# Reading a Minibinder Interface on a Corynebacterium Glycosyltransferase, Mutation by Mutation

The target is a glycosyltransferase, or perhaps one domain of it, from Corynebacterium sp. 13CS0277. Enzymes of this family transfer sugar units onto other molecules. The binder is an 80-residue minibinder.

Target sequence: MRYPRRKRGYTQDMLSIREAAALVEPFFAGFPLSKYVMRHDDDIVFCPHSPQMVVGLHPVGVHRRTGELFIRTSSAAEFPDWYWNGTWELMEDAIADEESRS

Starting binder sequence: MRTLTIRVERVSDDEVDVEIILRDSNGRVLLEIRRRIPRKELKAYLAGVFRALGVSKEFLAQMMPDLLEDEVTVRIPLPN

Folding the sequences together gives this model.
Amino acid sequence: MRYPRRKRGYTQDMLSIREAAALVEPFFAGFPLSKYVMRHDDDIVFCPHSPQMVVGLHPVGVHRRTGELFIRTSSAAEFPDWYWNGTWELMEDAIADEESRS
Amino acid sequence: MRTLTIRVERVSDDEVDVEIILRDSNGRVLLEIRRRIPRKELKAYLAGVFRALGVSKEFLAQMMPDLLEDEVTVRIPLPN
């Protein structure tokens, strides 16, 4: 993989939560992001927020090390098993947590 | 187009009230359920309701973070 100089630690090779959020916002058709996110390993899932459910409007995940998206359709088969049992946390808390480690 | 309305309200640290109303395209109530259940059971309960009504799991996926709120109402459009 290419230089620029990799910083010590792996966080420099991984999108921040804010960067990941910016990648997914275009897929939410103008609906705001939920204030809650789910982190699992190096992955993060964002949800659109709408009290009127919209067919085809669905959570979108980001593989933060590559920038690749997952959960690319609304099909249940797209969702990793950990999505259904994972812990939702406030995005701002997750951001603060990661910033305290750097 | 039928409409499924789900209201969830936290009534204590451990319990939620769930109201589920299915309406036809004219707004006539086809089904109305009100239950008080343990908060830990909410996801499994809604999954069972969705399965029984033939509702796509995509809507459960979409509403998952809303279930953390003290009160939420969601409306799901259902084709005939």

The site on the target joins a loop running from Cys47 to Pro59 with a helical patch around Phe79, Tyr83 and Trp84; Tyr36 and Trp88 lie at one edge. Much of this surface is greasy or aromatic, but exposed backbone offers hydrogen bonds too. The binder covers it mainly with its second helix, residues 57 to 68. Lys43 on helix 1 and residues 74 to 77 on strand 4 add support.

Every structure and outcome here is a model's prediction, and none has been tested at the bench. Each mutant is compared with the current lead, which at first is the starting design.

## M63E

Problem: Binder Met63, on helix 2, rests against the target's Met53. M63E puts a carboxylate there. How does the mutant bind compared with the current lead?

Solution: It is predicted to bind far more weakly, so Met63 stays. The model finds no dependable placement for Glu63. A likely reason is that a negative charge is a poor partner for greasy Met53.

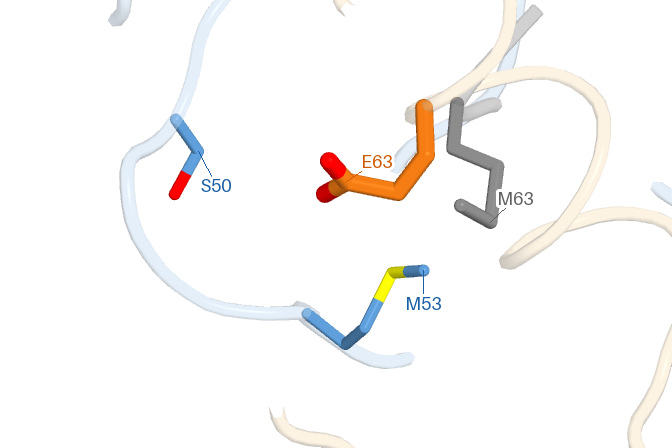
Close-up of M63E, with the old side chain in gray, the new one in orange, and target residues Ser50 and Met53 in blue. Here and below, any dashes link polar atoms that lie close in one sampled model; the text counts only contacts that most of the models share.

## Q62F

Problem: Next door, binder Gln62 lies against the target's Met53 and Leu57. What happens to binding if we go with Q62F, a large aromatic ring?

Solution: Predicted binding gets much weaker, and the lead is unchanged. Phe62 has no contacts we can trust. Its neighbors are greasy, so polarity alone hardly explains this; perhaps the ring is too bulky for the space.

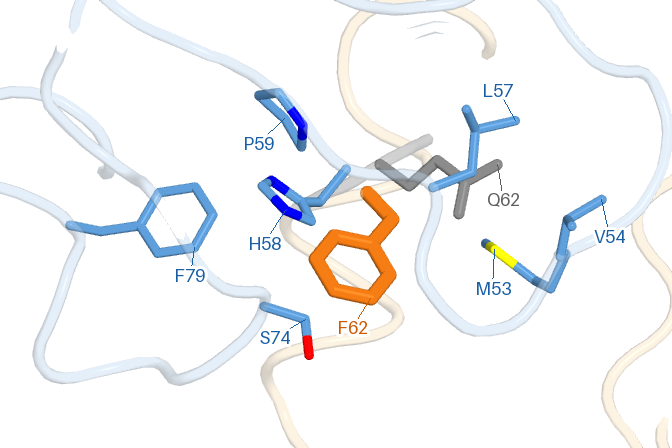
Close-up of Q62F beside target residues Met53, Leu57 and Pro59.

## E69R

Problem: Binder Glu69 sits in the loop after helix 2. It forms a salt bridge with the target's Lys35 and a hydrogen bond with Tyr36, which it also touches. Is E69R an affinity-maturing change?

Solution: No, it is predicted to erode affinity badly, and Glu69 remains. The pose of Arg69 is unreliable, but the charge argument is simple: a positive side chain should repel Lys35 where a negative one attracts it.

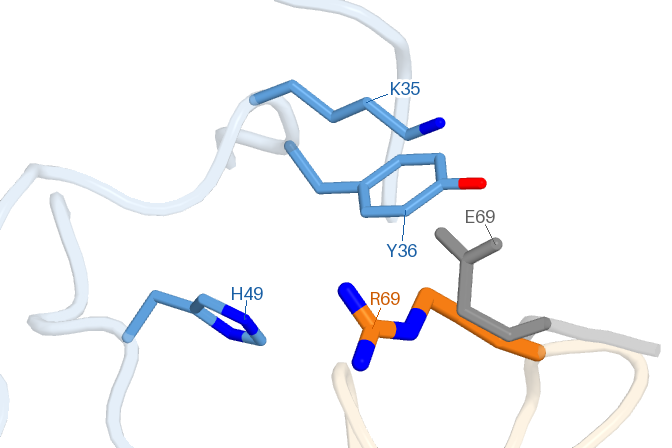
Close-up of E69R, the mutant laid onto the earlier design's pose, with target residues Lys35, Tyr36 and His49.

## L60M

Problem: Binder Leu60, on helix 2, packs against the target's Trp84. Met is also hydrophobic, but longer and more flexible. Is binding enhanced by L60M?

Solution: No, it is predicted to be greatly diminished, and Leu60 stays. No trustworthy contacts emerge for Met60, so they cannot explain so large a drop. Side-chain shape may matter here as well as greasiness.

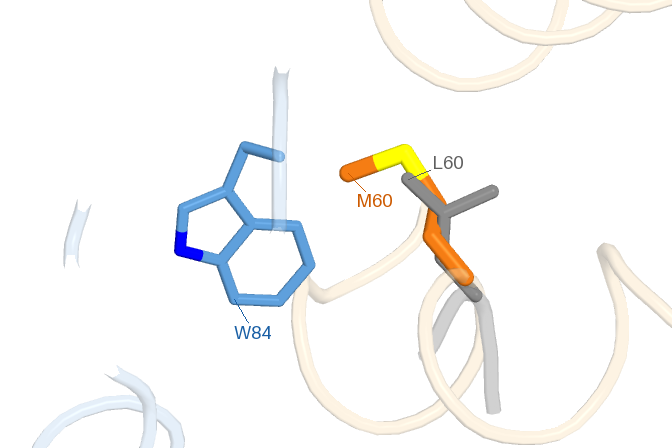
Close-up of L60M against target residue Trp84.

## E69D

Problem: Back to binder Glu69, with its salt bridge to the target's Lys35 and its hydrogen bond to Tyr36. E69D keeps the charge but shortens the side chain. How does this mutant compare with the current lead?

Solution: It is predicted to bind more weakly, so Glu69 is kept. The position of Asp69 is uncertain. Since the charge is preserved, the shorter reach is the natural suspect.

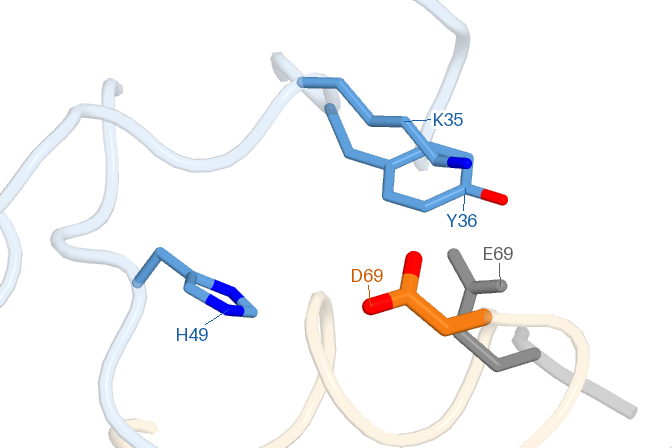
Close-up of E69D with target residues Lys35, Tyr36 and His49.

## F59N

Problem: Binder Phe59, on helix 2, covers the target's Met53 and Val55. What happens to binding if we go with F59N, which is smaller and polar?

Solution: Predicted binding gets weaker, and Phe59 stays. The model gives no firm pose for Asn59. Losing the broad aromatic ring over two greasy target residues is a plausible cause.

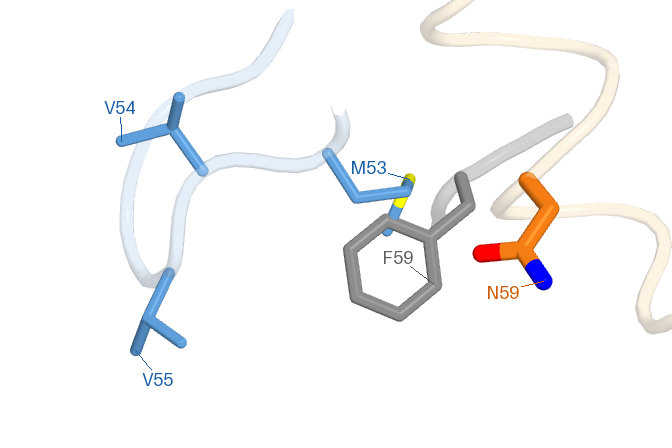
Close-up of F59N with target residues Met53, Val54 and Val55.

## D66Q

Problem: Binder Asp66, near the end of helix 2, hydrogen-bonds to the target's His49. D66Q removes the charge and lengthens the side chain. Does it mature affinity?

Solution: Yes, by a large margin in the prediction, and Gln66 is carried forward in the current lead. It packs on the target's His49 and hydrogen-bonds to the backbone of Ser50, while binder Gln62 gains a hydrogen bond to the backbone of Val54. The longer, neutral side chain probably reaches the loop better.

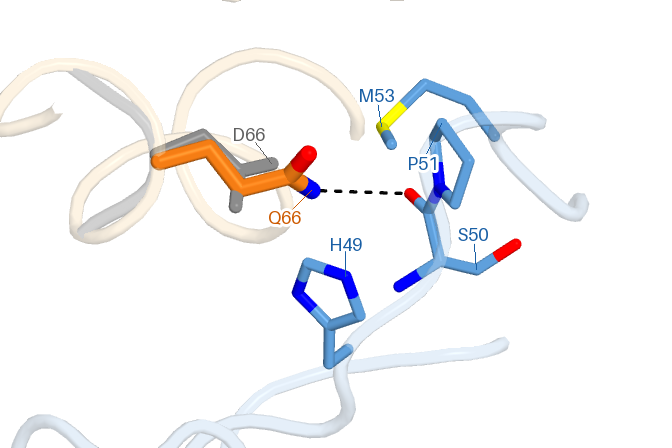
Close-up of D66Q with target residues His49, Ser50 and Met53.

## E58Y

Problem: Binder Glu58, on helix 2, hydrogen-bonds to the backbone of the target's Gly56 and packs on Ser74. Is binding enhanced by E58Y?

Solution: No, it is predicted to be much diminished, so Glu58 remains. Tyr58 still packs on Ser74 but lacks the Gly56 hydrogen bond, and binder Leu60 loses its contact with the target's Trp84. The bulky ring may disturb its surroundings.

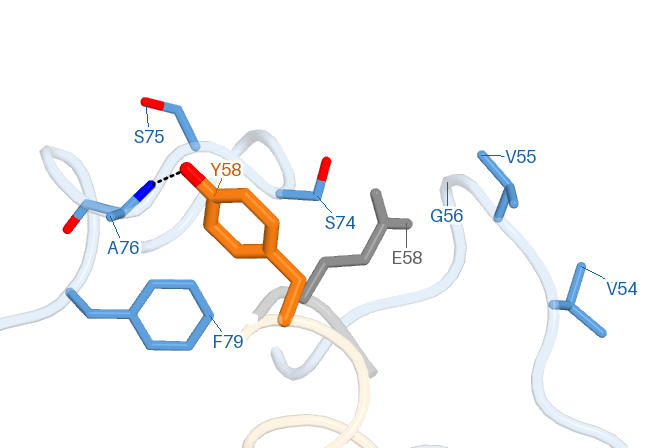
Close-up of E58Y with target residues Gly56, Ser74 and Phe79.

## A61F

Problem: Binder Ala61, in the middle of helix 2, packs on the target's Phe79 and Trp84, and its backbone hydrogen-bonds to Tyr83. How does the A61F mutant bind compared with the current lead?

Solution: It is predicted to bind more tightly, and Phe61 joins Gln66 in the lead. The ring packs on the target's Ala76, Phe79, Tyr83 and Trp84, and the backbone hydrogen bond survives. Binder Lys43 and Ala47 also come to pack on Trp84. A large aromatic side chain likely covers this greasy patch better than a methyl group.

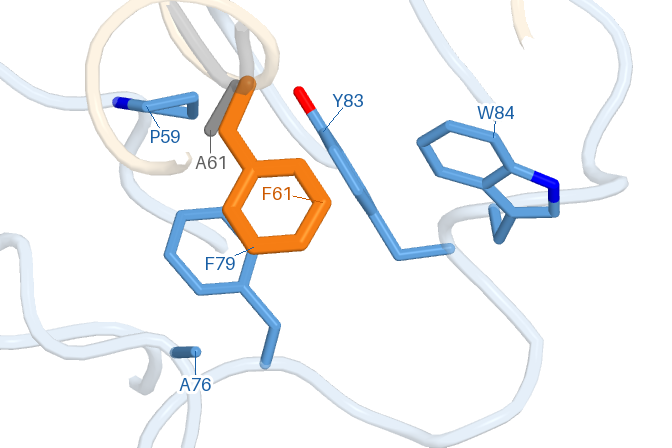
Close-up of A61F with target residues Ala76, Phe79, Tyr83 and Trp84.

## E69L

Problem: In the current lead, binder Glu69 only grazes the target's Tyr36 and His49. What happens to binding if we go with E69L?

Solution: It becomes far weaker in the prediction, and Glu69 stays. Leu69 has no reliable pose, and Glu69's slight contacts do not account for the size of the loss. Removing a negative charge near the target's Lys35 may contribute.

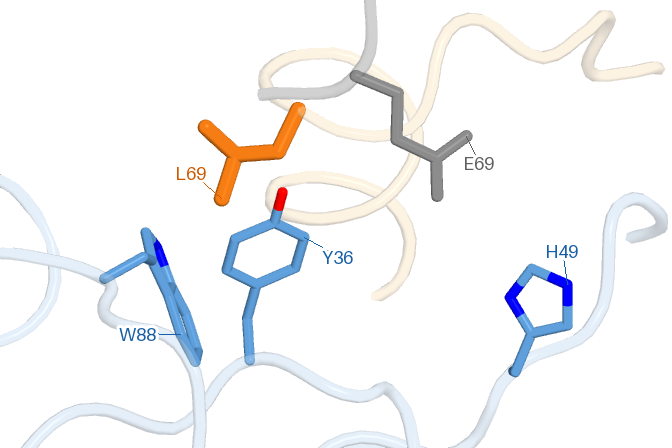
Close-up of E69L with target residues Tyr36, His49 and Trp88.

## L68F

Problem: Binder Leu68, near the end of helix 2, packs on the target's Tyr36 and Trp88. Does L68F, a swap to a larger ring, mature affinity?

Solution: No, it is predicted to erode affinity, so Leu68 is retained. Phe68 still packs on Trp88 but no longer on Tyr36. The larger, more rigid ring perhaps fits less well between the two.

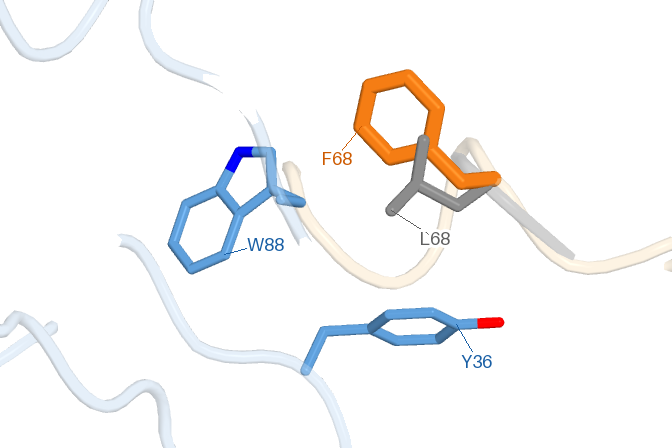
Close-up of L68F with target residues Tyr36 and Trp88.

## Q62D

Problem: Binder Gln62 now packs on the target's Met53 and Leu57 and hydrogen-bonds to the backbone of Val54 and Leu57. Is binding enhanced by Q62D, which is shorter and charged?

Solution: No, the prediction is a severe loss, and Gln62 stays. Asp62 touches Met53, His58 and Pro59 without those hydrogen bonds. Nearby, binder Glu58 trades its bonds to Gly56 and Ser74 for contacts at Ser75 and Ala76, and binder Phe59 leaves Val55. A charge beside Met53 and Pro59 is probably unwelcome.

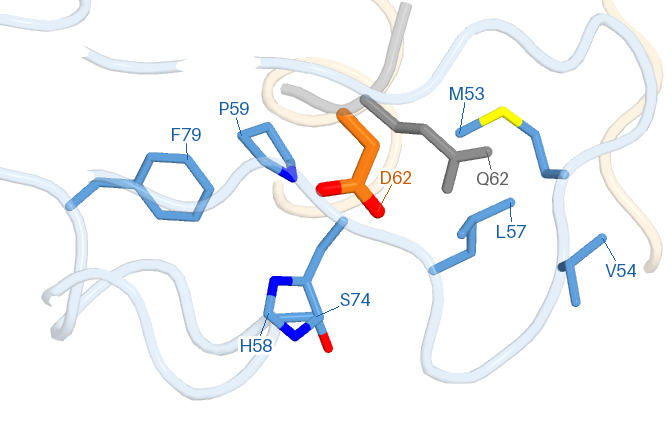
Close-up of Q62D with target residues Met53, Val54, Leu57 and Pro59.

## K43N

Problem: Binder Lys43, on helix 1, hydrogen-bonds to the backbone of the target's Trp84 and packs on that residue. How does the K43N mutant compare with the current lead?

Solution: It is predicted to bind far more weakly, so Lys43 remains. No contact of Asn43 can be read with confidence. Asn is much shorter, so it may simply fail to reach.

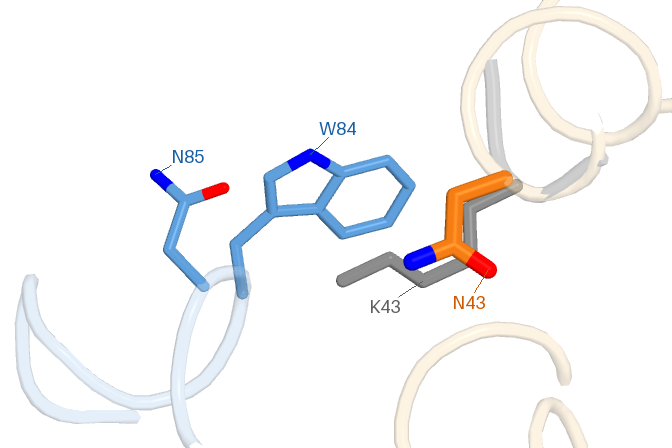
Close-up of K43N, the mutant laid onto the earlier design's pose, with target residues Trp84 and Asn85.

## F59M

Problem: Binder Phe59 packs on the target's Met53 and Val55. F59M stays hydrophobic but gives up the ring. What happens to binding?

Solution: Predicted binding gets much weaker, and Phe59 stays. Met59 lacks a settled pose. Hydrophobicity alone seems insufficient, which points to the aromatic ring, though the contacts do not explain why Met fares so badly.

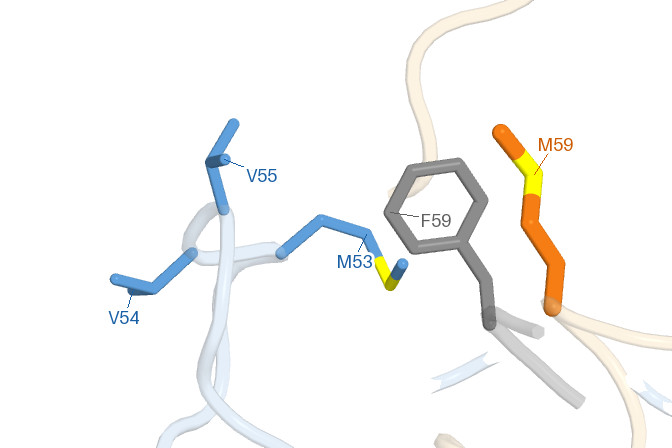
Close-up of F59M with target residues Met53, Val54 and Val55.

## E58S

Problem: Binder Glu58 hydrogen-bonds to the target's Ser74 and to the backbone of Gly56, and packs on Ser74. Would trimming it with E58S mature affinity?

Solution: No, predicted affinity stays about flat, and the lead keeps Glu58. Ser58 only packs on Ser74, and binder Gln62 loses its hydrogen bonds to the backbone of Val54 and Leu57. Meanwhile binder Glu69 regains a salt bridge with the target's Lys35, which may offset the losses.

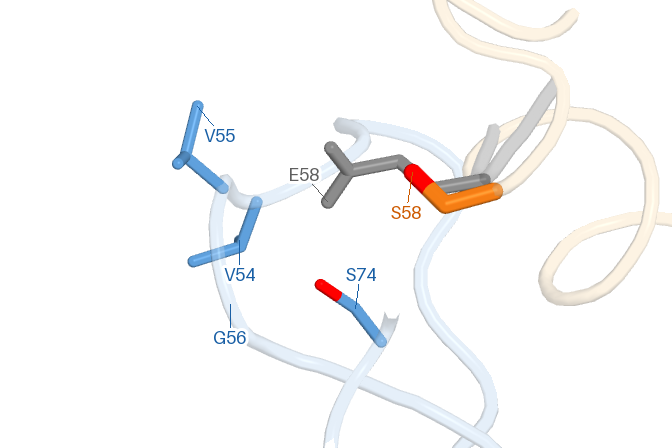
Close-up of E58S with target residues Val55, Gly56 and Ser74.

## E58R

Problem: The same binder residue, Glu58, with the same contacts at the target's Gly56 and Ser74, becomes a long, positive side chain in E58R. Is binding enhanced?

Solution: No, it is predicted to be diminished, and Glu58 stays. Arg58 keeps both the hydrogen bond and the packing at Ser74 but loses Gly56. Binder Phe59 leaves Val55, and binder Gln62 loses Leu57 and its bond to the Val54 backbone. The larger side chain may crowd its neighbors.

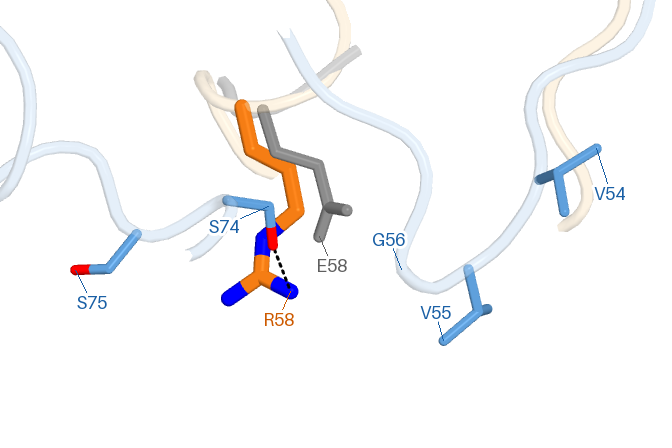
Close-up of E58R with target residues Gly56, Ser74 and Ser75.

## E69F

Problem: Binder Glu69 makes only slight contact with the target's Tyr36 and His49, and two aromatic residues lie close by. How does the E69F mutant bind compared with the current lead?

Solution: Far more weakly, by prediction, so Glu69 is kept. Phe69 does pack on the target's Tyr36 and Trp88. Elsewhere, though, binder Glu58 loses its hydrogen bonds to Gly56 and Ser74, and binder Phe59 loses Val55. The new packing probably does not repay that disruption.

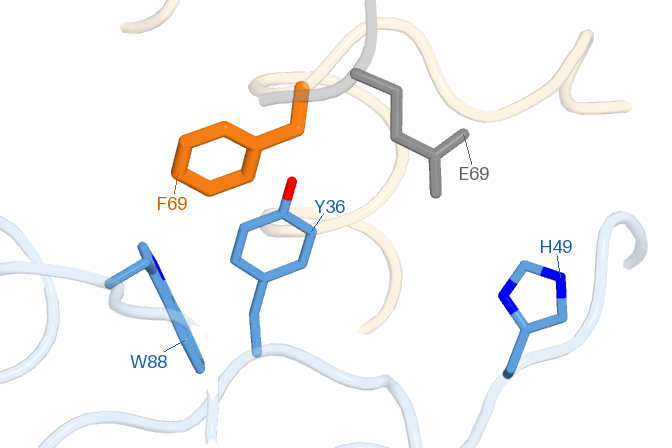
Close-up of E69F with target residues Tyr36, His49 and Trp88.

## P65H

Problem: Binder Pro65, on helix 2, packs on the target's Ser34, Tyr36, Cys47 and Trp88. What happens to binding if we go with P65H?

Solution: It gets much weaker in the prediction, and Pro65 stays. The model offers no credible pose for His65. A larger, more polar ring may suit this close-packed spot poorly.

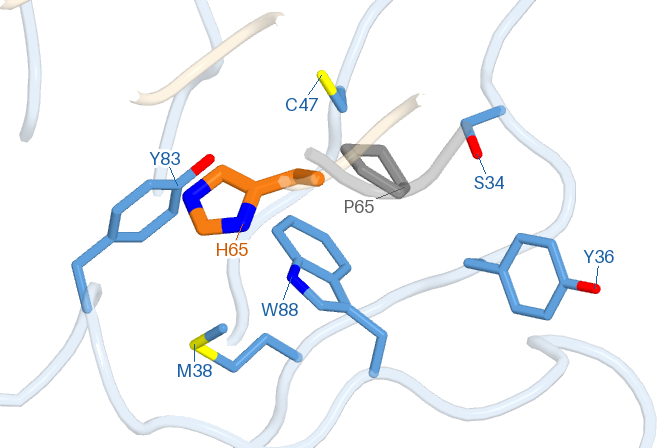
Close-up of P65H, the mutant laid onto the earlier design's pose, with target residues Tyr36, Cys47 and Trp88.

## The overall best

The best design is the starting sequence with D66Q and A61F, and it is predicted to bind far better than the start.

Final binder sequence: MRTLTIRVERVSDDEVDVEIILRDSNGRVLLEIRRRIPRKELKAYLAGVFRALGVSKEFLFQMMPQLLEDEVTVRIPLPN

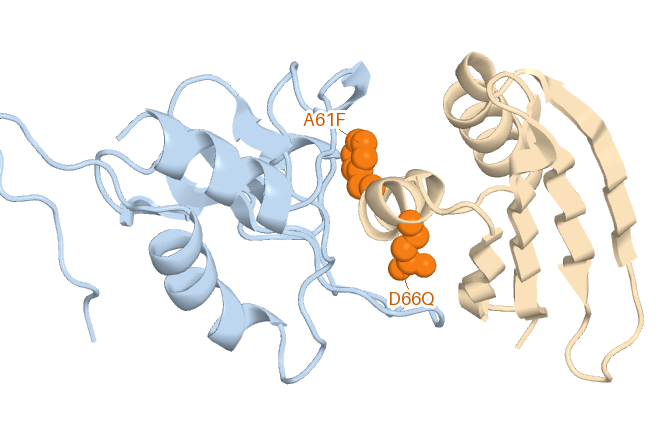
The whole final complex, target in pale blue and binder in pale orange, with the side chains that differ from the start shown as orange spheres.

## What this target wants from a binder

The predictions favor a helix that presents a mostly greasy face with a few well-placed polar groups. At 61, a large aromatic side chain suits the target's Phe79, Tyr83 and Trp84 better than Ala. At 59, Phe is preferred over both Asn and Met, so keep the ring over Met53 and Val55. Leu at 60 and 68, Met at 63 and Pro at 65 each outperform the replacements tried, even when the newcomer is also hydrophobic.

Among polar positions, 66 favors a neutral Gln that can reach His49 and the Ser50 backbone. Position 62 favors Gln over bulky Phe or charged Asp, and 43 favors a long Lys at Trp84. Position 58 tolerates Glu or small Ser, but not Tyr or Arg. At 69, Glu beats Arg, Asp, Leu and Phe; its charge near Lys35 and its length both seem useful, though its contacts do not fully explain why.

What to avoid, then, is charge against Met53, bulk at 58 or 62, and the assumption that more contact at one position pays for contacts lost elsewhere. Met64 and strand residues 74 to 77 also line the modelled interface, but no mutation tests them here.